Design review of a minibinder against a sigma-70 family sigma factor

The target is a sigma-70 family RNA polymerase sigma factor from the Terrabacteria group.

Target sequence: MRALGRPAGDDDRPLIERVRKGDQDAARTLYERYFDRIYNYVYARLGRAEDAEDLAIDTMTRSLTRLDQFQDQGVAFSSWVYKIAHNATIDHYRRHGKVTLVSLEQATLPQSADPSELAVEQLSNEDLRIALRALTDEQQQVLILRFFQDLTAAQVAGIMGKSVGAVQALQHRALGSLERALQGRAVN

Starting binder sequence: MSKKELLKKMQKEDPDKVVKEAYDDLKKKMKDDPDNREYYFGKMYQLFFALIFFILGKLYIKK

Folding the sequences together gives this model.
Amino acid sequence: MRALGRPAGDDDRPLIERVRKGDQDAARTLYERYFDRIYNYVYARLGRAEDAEDLAIDTMTRSLTRLDQFQDQGVAFSSWVYKIAHNATIDHYRRHGKVTLVSLEQATLPQSADPSELAVEQLSNEDLRIALRALTDEQQQVLILRFFQDLTAAQVAGIMGKSVGAVQALQHRALGSLERALQGRAVN
Amino acid sequence: MSKKELLKKMQKEDPDKVVKEAYDDLKKKMKDDPDNREYYFGKMYQLFFALIFFILGKLYIKK
């Protein structure tokens, strides 16, 4: 009897070994396996589709071309890819900083709608991104992985290199910080 | 389904199941309609916000 249904998914190890031998079909398979998840992660962090696409492409390229730096010591390939994505996002913020998001909001005014409906839409995308950016990089990562990508605490622990208990504690602190940031962003 | 309807459903049913079904539906639509990927990511982002609000309400407003 299958207690939890079918096995969780494909093992990346056979594909990784083929990529190391120069197999471009294996590389394409790994790329396609992870690209949308990485795009979602970076998009949640950056809030701009063009920047997210560029960083997601760069992340996948680096993950596959630097594969000889990936050591299979109980660390999943997904953790390697997410580590590169996380670092690329941090580097992006350091280079392109900060503060121009207010100017972008003024440049893209929505068409008129019911005031209550408009306030909810404005809070859903831009205000959430601004509130998320008020958190530490690790706090942002844990919330996105847990709730935007719907990963279990155990999966997040593997990605972040932490214990499950440490992930749960970080998540609790991140939710508290996010609540305070959202209360400061609430507009009517 | 509106944000209000989603939150109400999460209070009456298993919220983990409700949210998972909504994410799975959007992911499937995005895979079937990749030219509109940003639209589906935007909808997933709104779902993320609704889930966060539900979680914060459950964890912090009870006090």

All structures and binding outcomes here are computational predictions, and none has been measured.

Phe49Leu/Tyr60Leu, made on the starting binder as parent, is predicted to leave binding about the same. On binder helix 3, Leu49 keeps the contact with target Leu128 and adds Asn125, while Leu60 rests against target Glu179, which the tyrosine only grazed. Binder Tyr45 loses its hydrogen bond to the backbone of target Ala44. Neither replaced ring seems essential, and the parent stays.

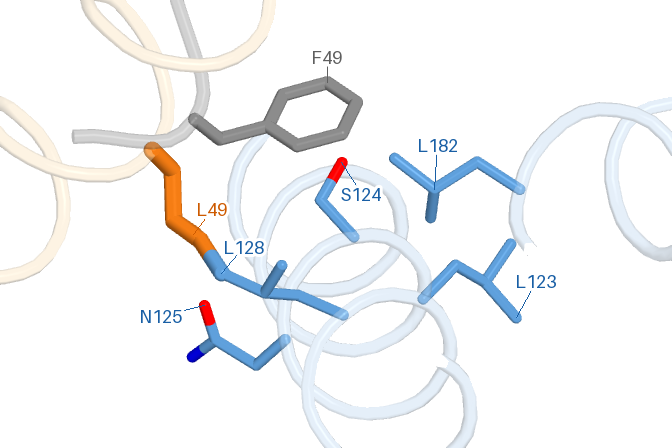
Phe49Leu near target Asn125 and Leu128, with the old side chain in gray, the new one in orange and target residues in blue. Dashes in these pictures mark polar contacts in a single prediction; the text follows the consensus of the predictions, so the two can differ.

Lys3Glu/Arg37Phe makes little difference to predicted binding. Glu3, on binder helix 1, gains a hydrogen bond to the backbone of target Val120, while position 37 on helix 3 trades a salt bridge with target Asp36 for contact with Tyr39. The binder shifts, and its gains and losses may simply cancel. Neither change is kept.

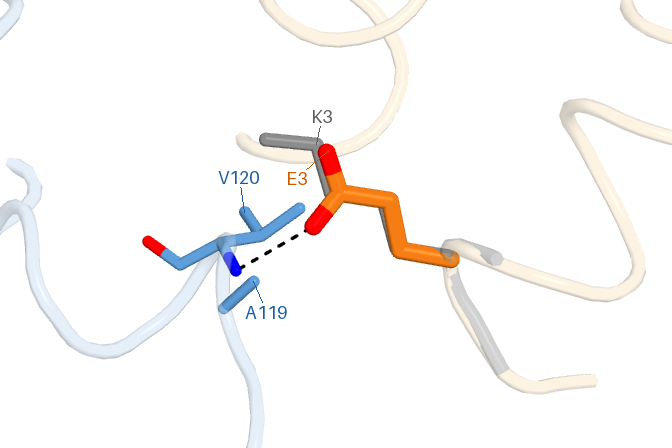
Lys3Glu beside target Ala119 and Val120.

Lys27Thr/Tyr45Arg/Gln46Met/Phe49Val is predicted to impair binding. In the parent, Lys27 and Gln46 hardly reach the target, whereas Tyr45 lies against target Tyr43, Ala44 and Phe148, and Phe49 against target Leu128. Putting a charge among those largely nonpolar groups while shrinking a nearby side chain could be costly, but the variant cannot be placed reliably, so its contacts are unknown. It is dropped.

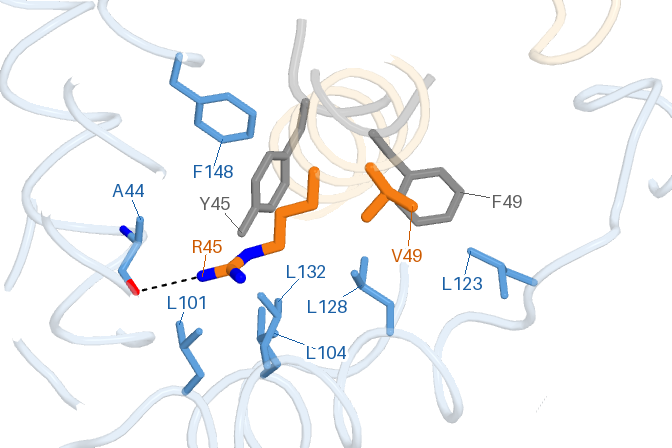
Tyr45Arg and Phe49Val with target residues including Ala44, Leu128 and Phe148.

With Arg37Trp/Ile52Met, predicted binding is impaired. The changes remove the arginine that pairs with target Asp36 and put a flexible chain in place of the branched one against target Phe147. Either could matter, and there is no dependable model of the complex to tell them apart. The parent is retained.

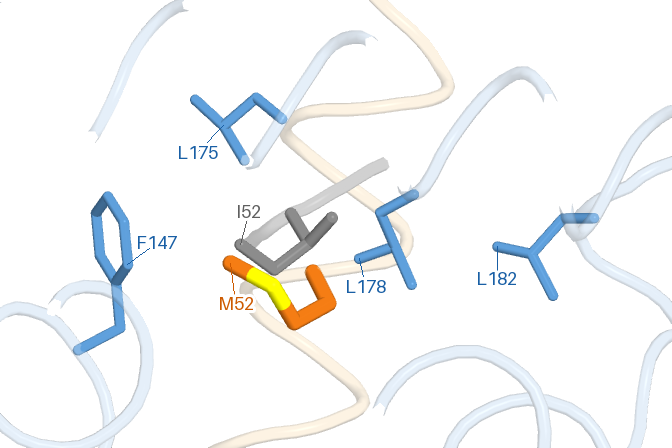
Ile52Met near target Phe147, Leu175, Leu178 and Leu182.

Met30Gln/Leu51Tyr is predicted to improve binding greatly. Met30, on binder helix 2, has no lasting contact, but Gln30 lies against target Asp36 and hydrogen-bonds to Asn40, a polar patch that suits an amide. On helix 3, Tyr51 keeps the leucine's contact with target Phe147, now ring against ring. Binder Arg37 also gains contact with target Phe35 and Tyr39. The new hydrogen bond is a plausible contributor, though neither change is tested alone. This variant becomes the parent.

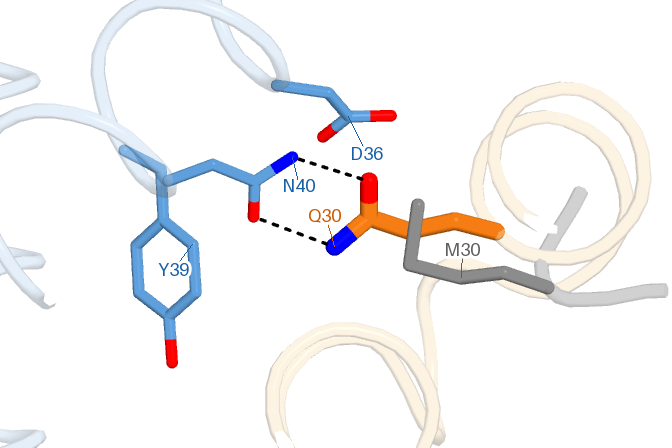
Met30Gln with target Asp36, Tyr39 and Asn40.

For Lys31Arg/Arg37Trp, the prediction is strongly impaired binding. Binder position 31, on helix 2, only skims the target with either side chain. Trp37 lies against target Tyr39 and Tyr43 but cannot keep the salt bridge to Asp36, and as the binder shifts, its Gln30 also stops resting on that aspartate. The lost bridge is unlikely to be the whole explanation, since the earlier Phe37 variant tolerates it; tryptophan's bulk may add to the cost. Both changes are discarded.

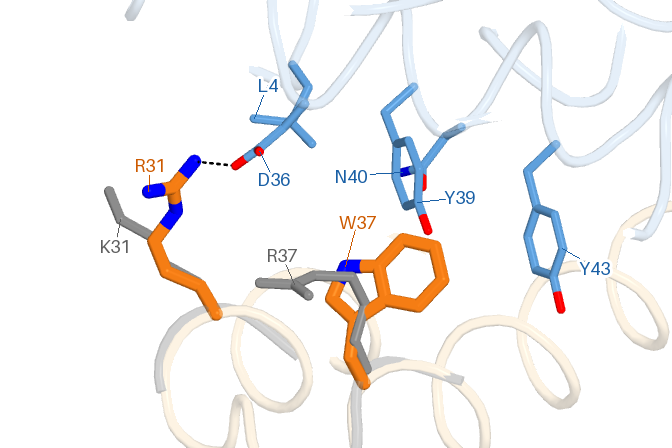
Arg37Trp and Lys31Arg near target Asp36, Tyr39 and Tyr43, with the old binder laid onto the new pose.

Tyr45Leu/Phe49Ile is expected to impair binding severely. Leu45 still meets target Phe148, but Ile49 keeps only target Leu128, where the phenylalanine also reached Asn125 and Arg129. Binder Phe48 loses target Leu132 as well. Shrinking two side chains a helical turn apart may leave this face underfilled in this parent, which stays in place.

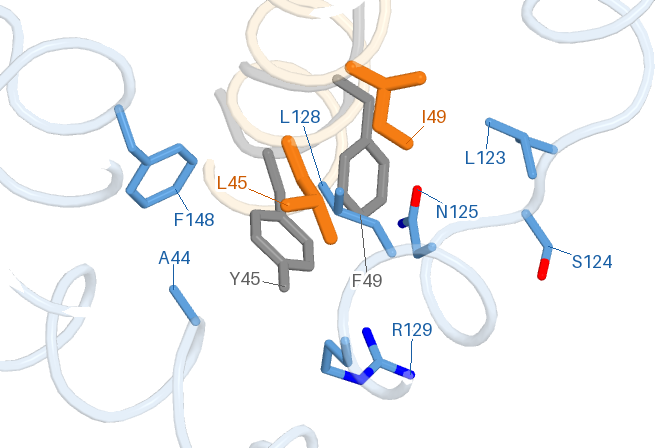
Tyr45Leu and Phe49Ile among target Asn125, Leu128, Arg129 and Phe148.

Predicted binding is essentially unchanged by Lys3Gln/Tyr23Met. Gln3 preserves the contact with target Glu121. On binder helix 2, Met23 gives up the tyrosine's hydrogen bond to the backbone of target Phe147 and only brushes Phe148. The binder repositions and its Phe49 reaches target Leu132, so the Tyr23 contacts appear dispensable in this setting. The variant is not carried forward.

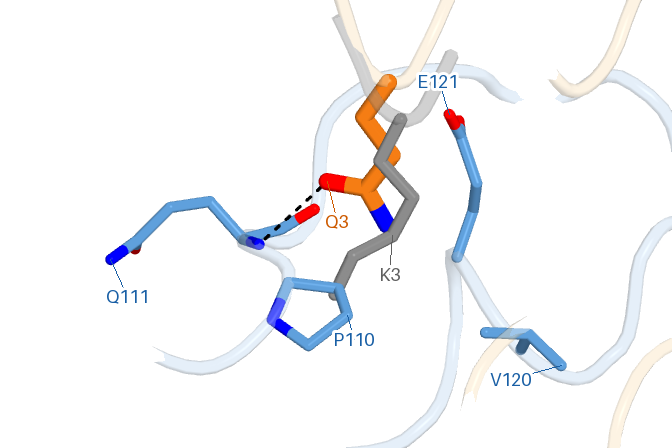
Lys3Gln beside target Val120 and Glu121, with the old binder laid onto the new pose.

Leu7Lys/Tyr23Thr/Lys31Arg/Phe48Leu is predicted to impair binding by a wide margin. No trustworthy bound arrangement emerges. In the parent, Leu7 and Lys31 make little or no contact, while Phe48 sits among target Leu132, Leu143, Phe147 and Phe148, and binder Tyr23 touches the same two rings. Removing both aromatics from this hydrophobic patch is a reasonable suspect, although the four changes cannot be separated. None is kept.

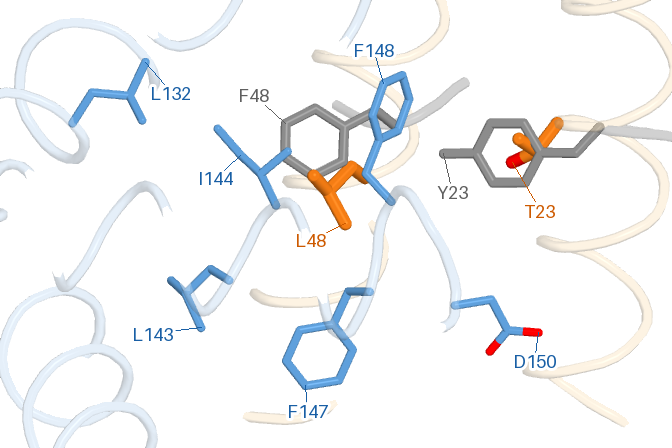
Phe48Leu and Tyr23Thr with target Leu132, Leu143, Phe147 and Phe148.

Arg37Lys/Phe41Trp/Phe49Leu/Tyr60Lys sharply impairs modelled binding. The binder's placement is again uncertain, leaving only the old contacts as a guide. Phe41, on binder helix 3, is surrounded by target Asn40, Tyr43, Ala44 and Phe148, where tryptophan may not fit. Lys37 keeps the charge but lacks arginine's flat guanidinium group, which may suit target Phe35, Asp36 and Tyr39. The parent stands.

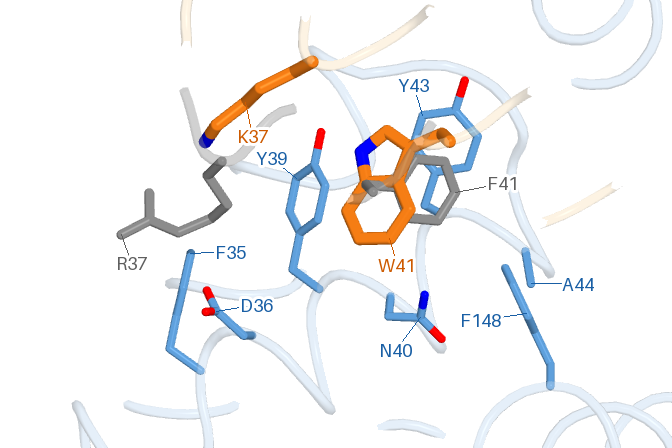
Phe41Trp and Arg37Lys near target Asp36, Tyr39, Tyr43 and Phe148.

Binding is predicted to be impaired by Tyr23Met/Glu38Met. Met23 touches target Phe148 but loses the hydrogen bond to the Phe147 backbone. Met38, on binder helix 3, contacts target Tyr43 and Ala49 but lacks the glutamate's hydrogen bond to Tyr43. Because Tyr23Met is tolerated alongside Lys3Gln, suspicion falls on Glu38Met, or on losing both bonds together. The variant is set aside.

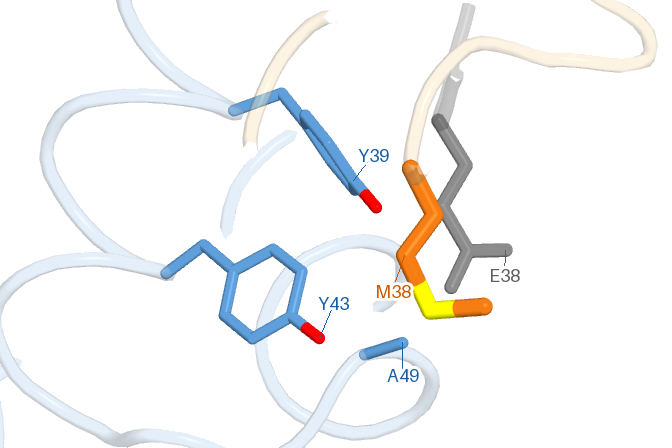
Glu38Met with target Tyr39, Tyr43 and Ala49.

Phe49Ile/Tyr60Arg is predicted to improve binding. Near the end of binder helix 3, Arg60 forms a salt bridge with target Glu179, which the tyrosine merely leaned on. Ile49 holds target Asn125 and Leu128 and exchanges Arg129 for Leu123. The binder also shifts, with helix 1 gaining contacts at target Val120 and Glu121. Charge pairing is an attractive explanation, since Ile49 also appears in a much poorer variant, but it is not isolated here. Both changes pass into the new parent.

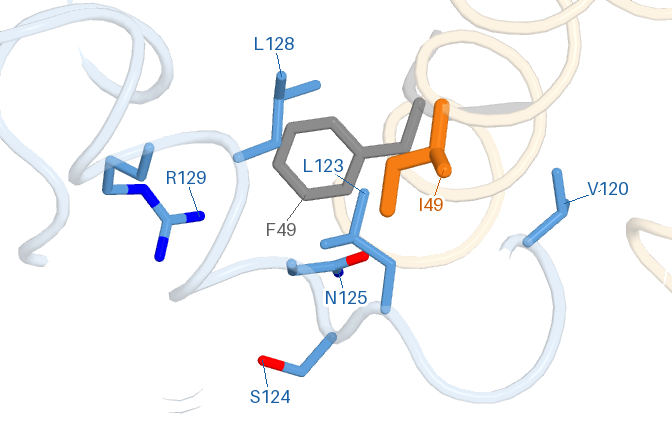
Phe49Ile among target Leu123, Asn125, Leu128 and Arg129.

Lys27Phe/Phe41Val/Met44Leu/Tyr45Leu further improves predicted binding. On binder helix 2, Lys27 scarcely reaches target Gln149, whereas Phe27 lies against target Asp36 and the target's own Arg37. On helix 3, Val41 keeps target Asn40 and Tyr43 and adds Tyr39, giving up Ala44 and Phe148. Binder Leu44 stays on target Phe148, and Leu45 swaps target Leu128 for Tyr43 while keeping its other neighbours. Binder Tyr23 loses its bond to the target backbone as binder Lys31 gains one at target Glu32. Tyr45Leu thus features in both a loss and a gain, suggesting that its value depends on the side chains around it. All four changes are carried forward.

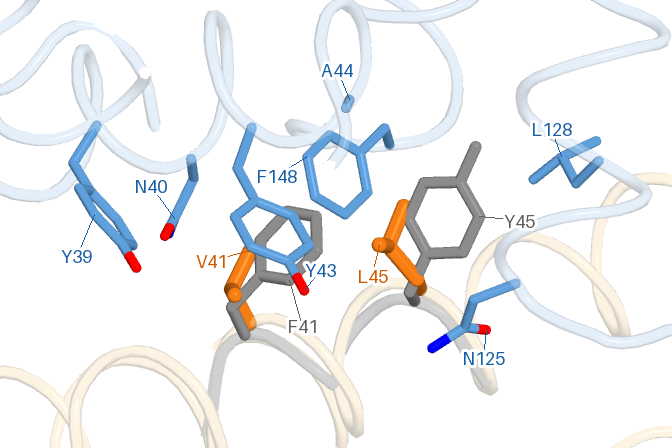
Tyr45Leu and Phe41Val with target Tyr39, Asn40, Tyr43, Ala44 and Phe148.

Leu7Ala/Glu38Asp is computed to impair binding. Both side chains get shorter: Ala7, on binder helix 1, no longer reaches target Val120, and Asp38 keeps its charge but loses the hydrogen bond and packing with target Tyr43. A new salt bridge from binder Lys31 to target Asp36 does not make up the difference. Reach appears to matter at one or both positions, and the parent is kept.

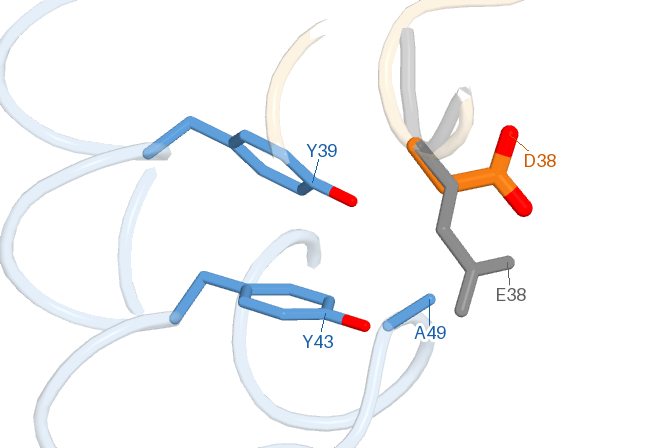
Glu38Asp near target Tyr39, Tyr43 and Ala49.

Lys8Arg/Leu44Val is predicted to impair binding greatly. Arg8, on binder helix 1, turns a glancing contact with target Glu117 into a salt bridge, and Val44 still touches target Phe148. However, binder Leu45 loses target Ala44, and binder Phe48 loses target Ile144. Valine is shorter than leucine and less favorable in a helix, so it may unsettle these neighbours, but the contacts do not fully explain so large an effect. Neither change is adopted.

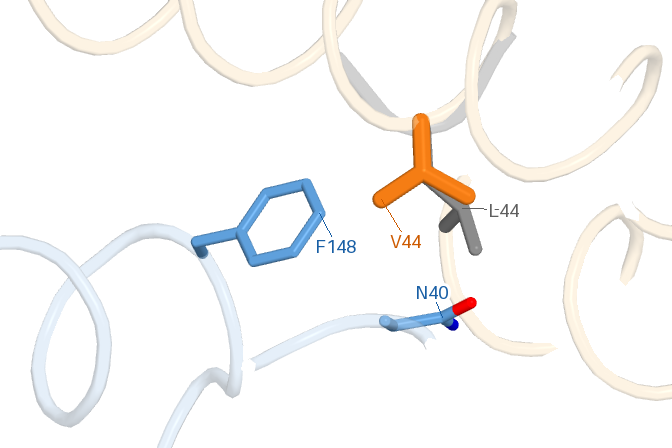
Leu44Val beside target Asn40 and Phe148.

The best design overall carries Lys27Phe/Met30Gln/Phe41Val/Met44Leu/Tyr45Leu/Phe49Ile/Leu51Tyr/Tyr60Arg. It is predicted to bind far better than the starting binder, with a confidently modelled interface.

Final binder sequence: MSKKELLKKMQKEDPDKVVKEAYDDLFKKQKDDPDNREYYVGKLLQLFIAYIFFILGKLRIKK

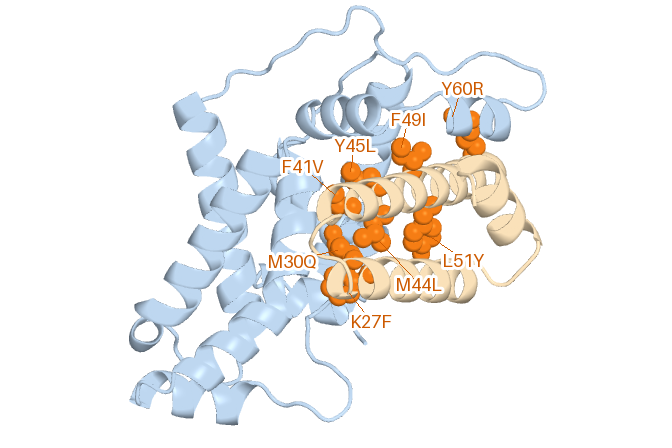
The whole final complex, with the target in pale blue, the binder in pale orange and side chains that differ from the start as orange spheres.

The predictions favor a binder whose helix 3 lays a continuous nonpolar face over target Phe147, Phe148 and the nearby leucines. In the best design, that means aromatics at binder positions 48 and 51 and aliphatic side chains at 41, 44, 45, 49, 52, 55 and 56, with binder Leu7 and Phe53 covering target Val120.

Around this face, they favor matched polar partners: Gln30 for target Asn40, Arg37 for target Asp36, Glu38 for target Tyr43 and Arg60 for target Glu179. A ring at binder position 27 extends the contact, while the hydrogen bond from binder Tyr23 to the target backbone appears optional.

Disfavored variants carry tryptophan at binder position 37 or 41, methionine or aspartate at 38, arginine at 45, or the smaller Ala7, Val44 or Leu48. Since every change comes with others, these are cautions about combinations. The modelled results favor treating binder positions 41, 44, 45 and 49 as a group, and preserving their packing ahead of adding another salt bridge at the edge.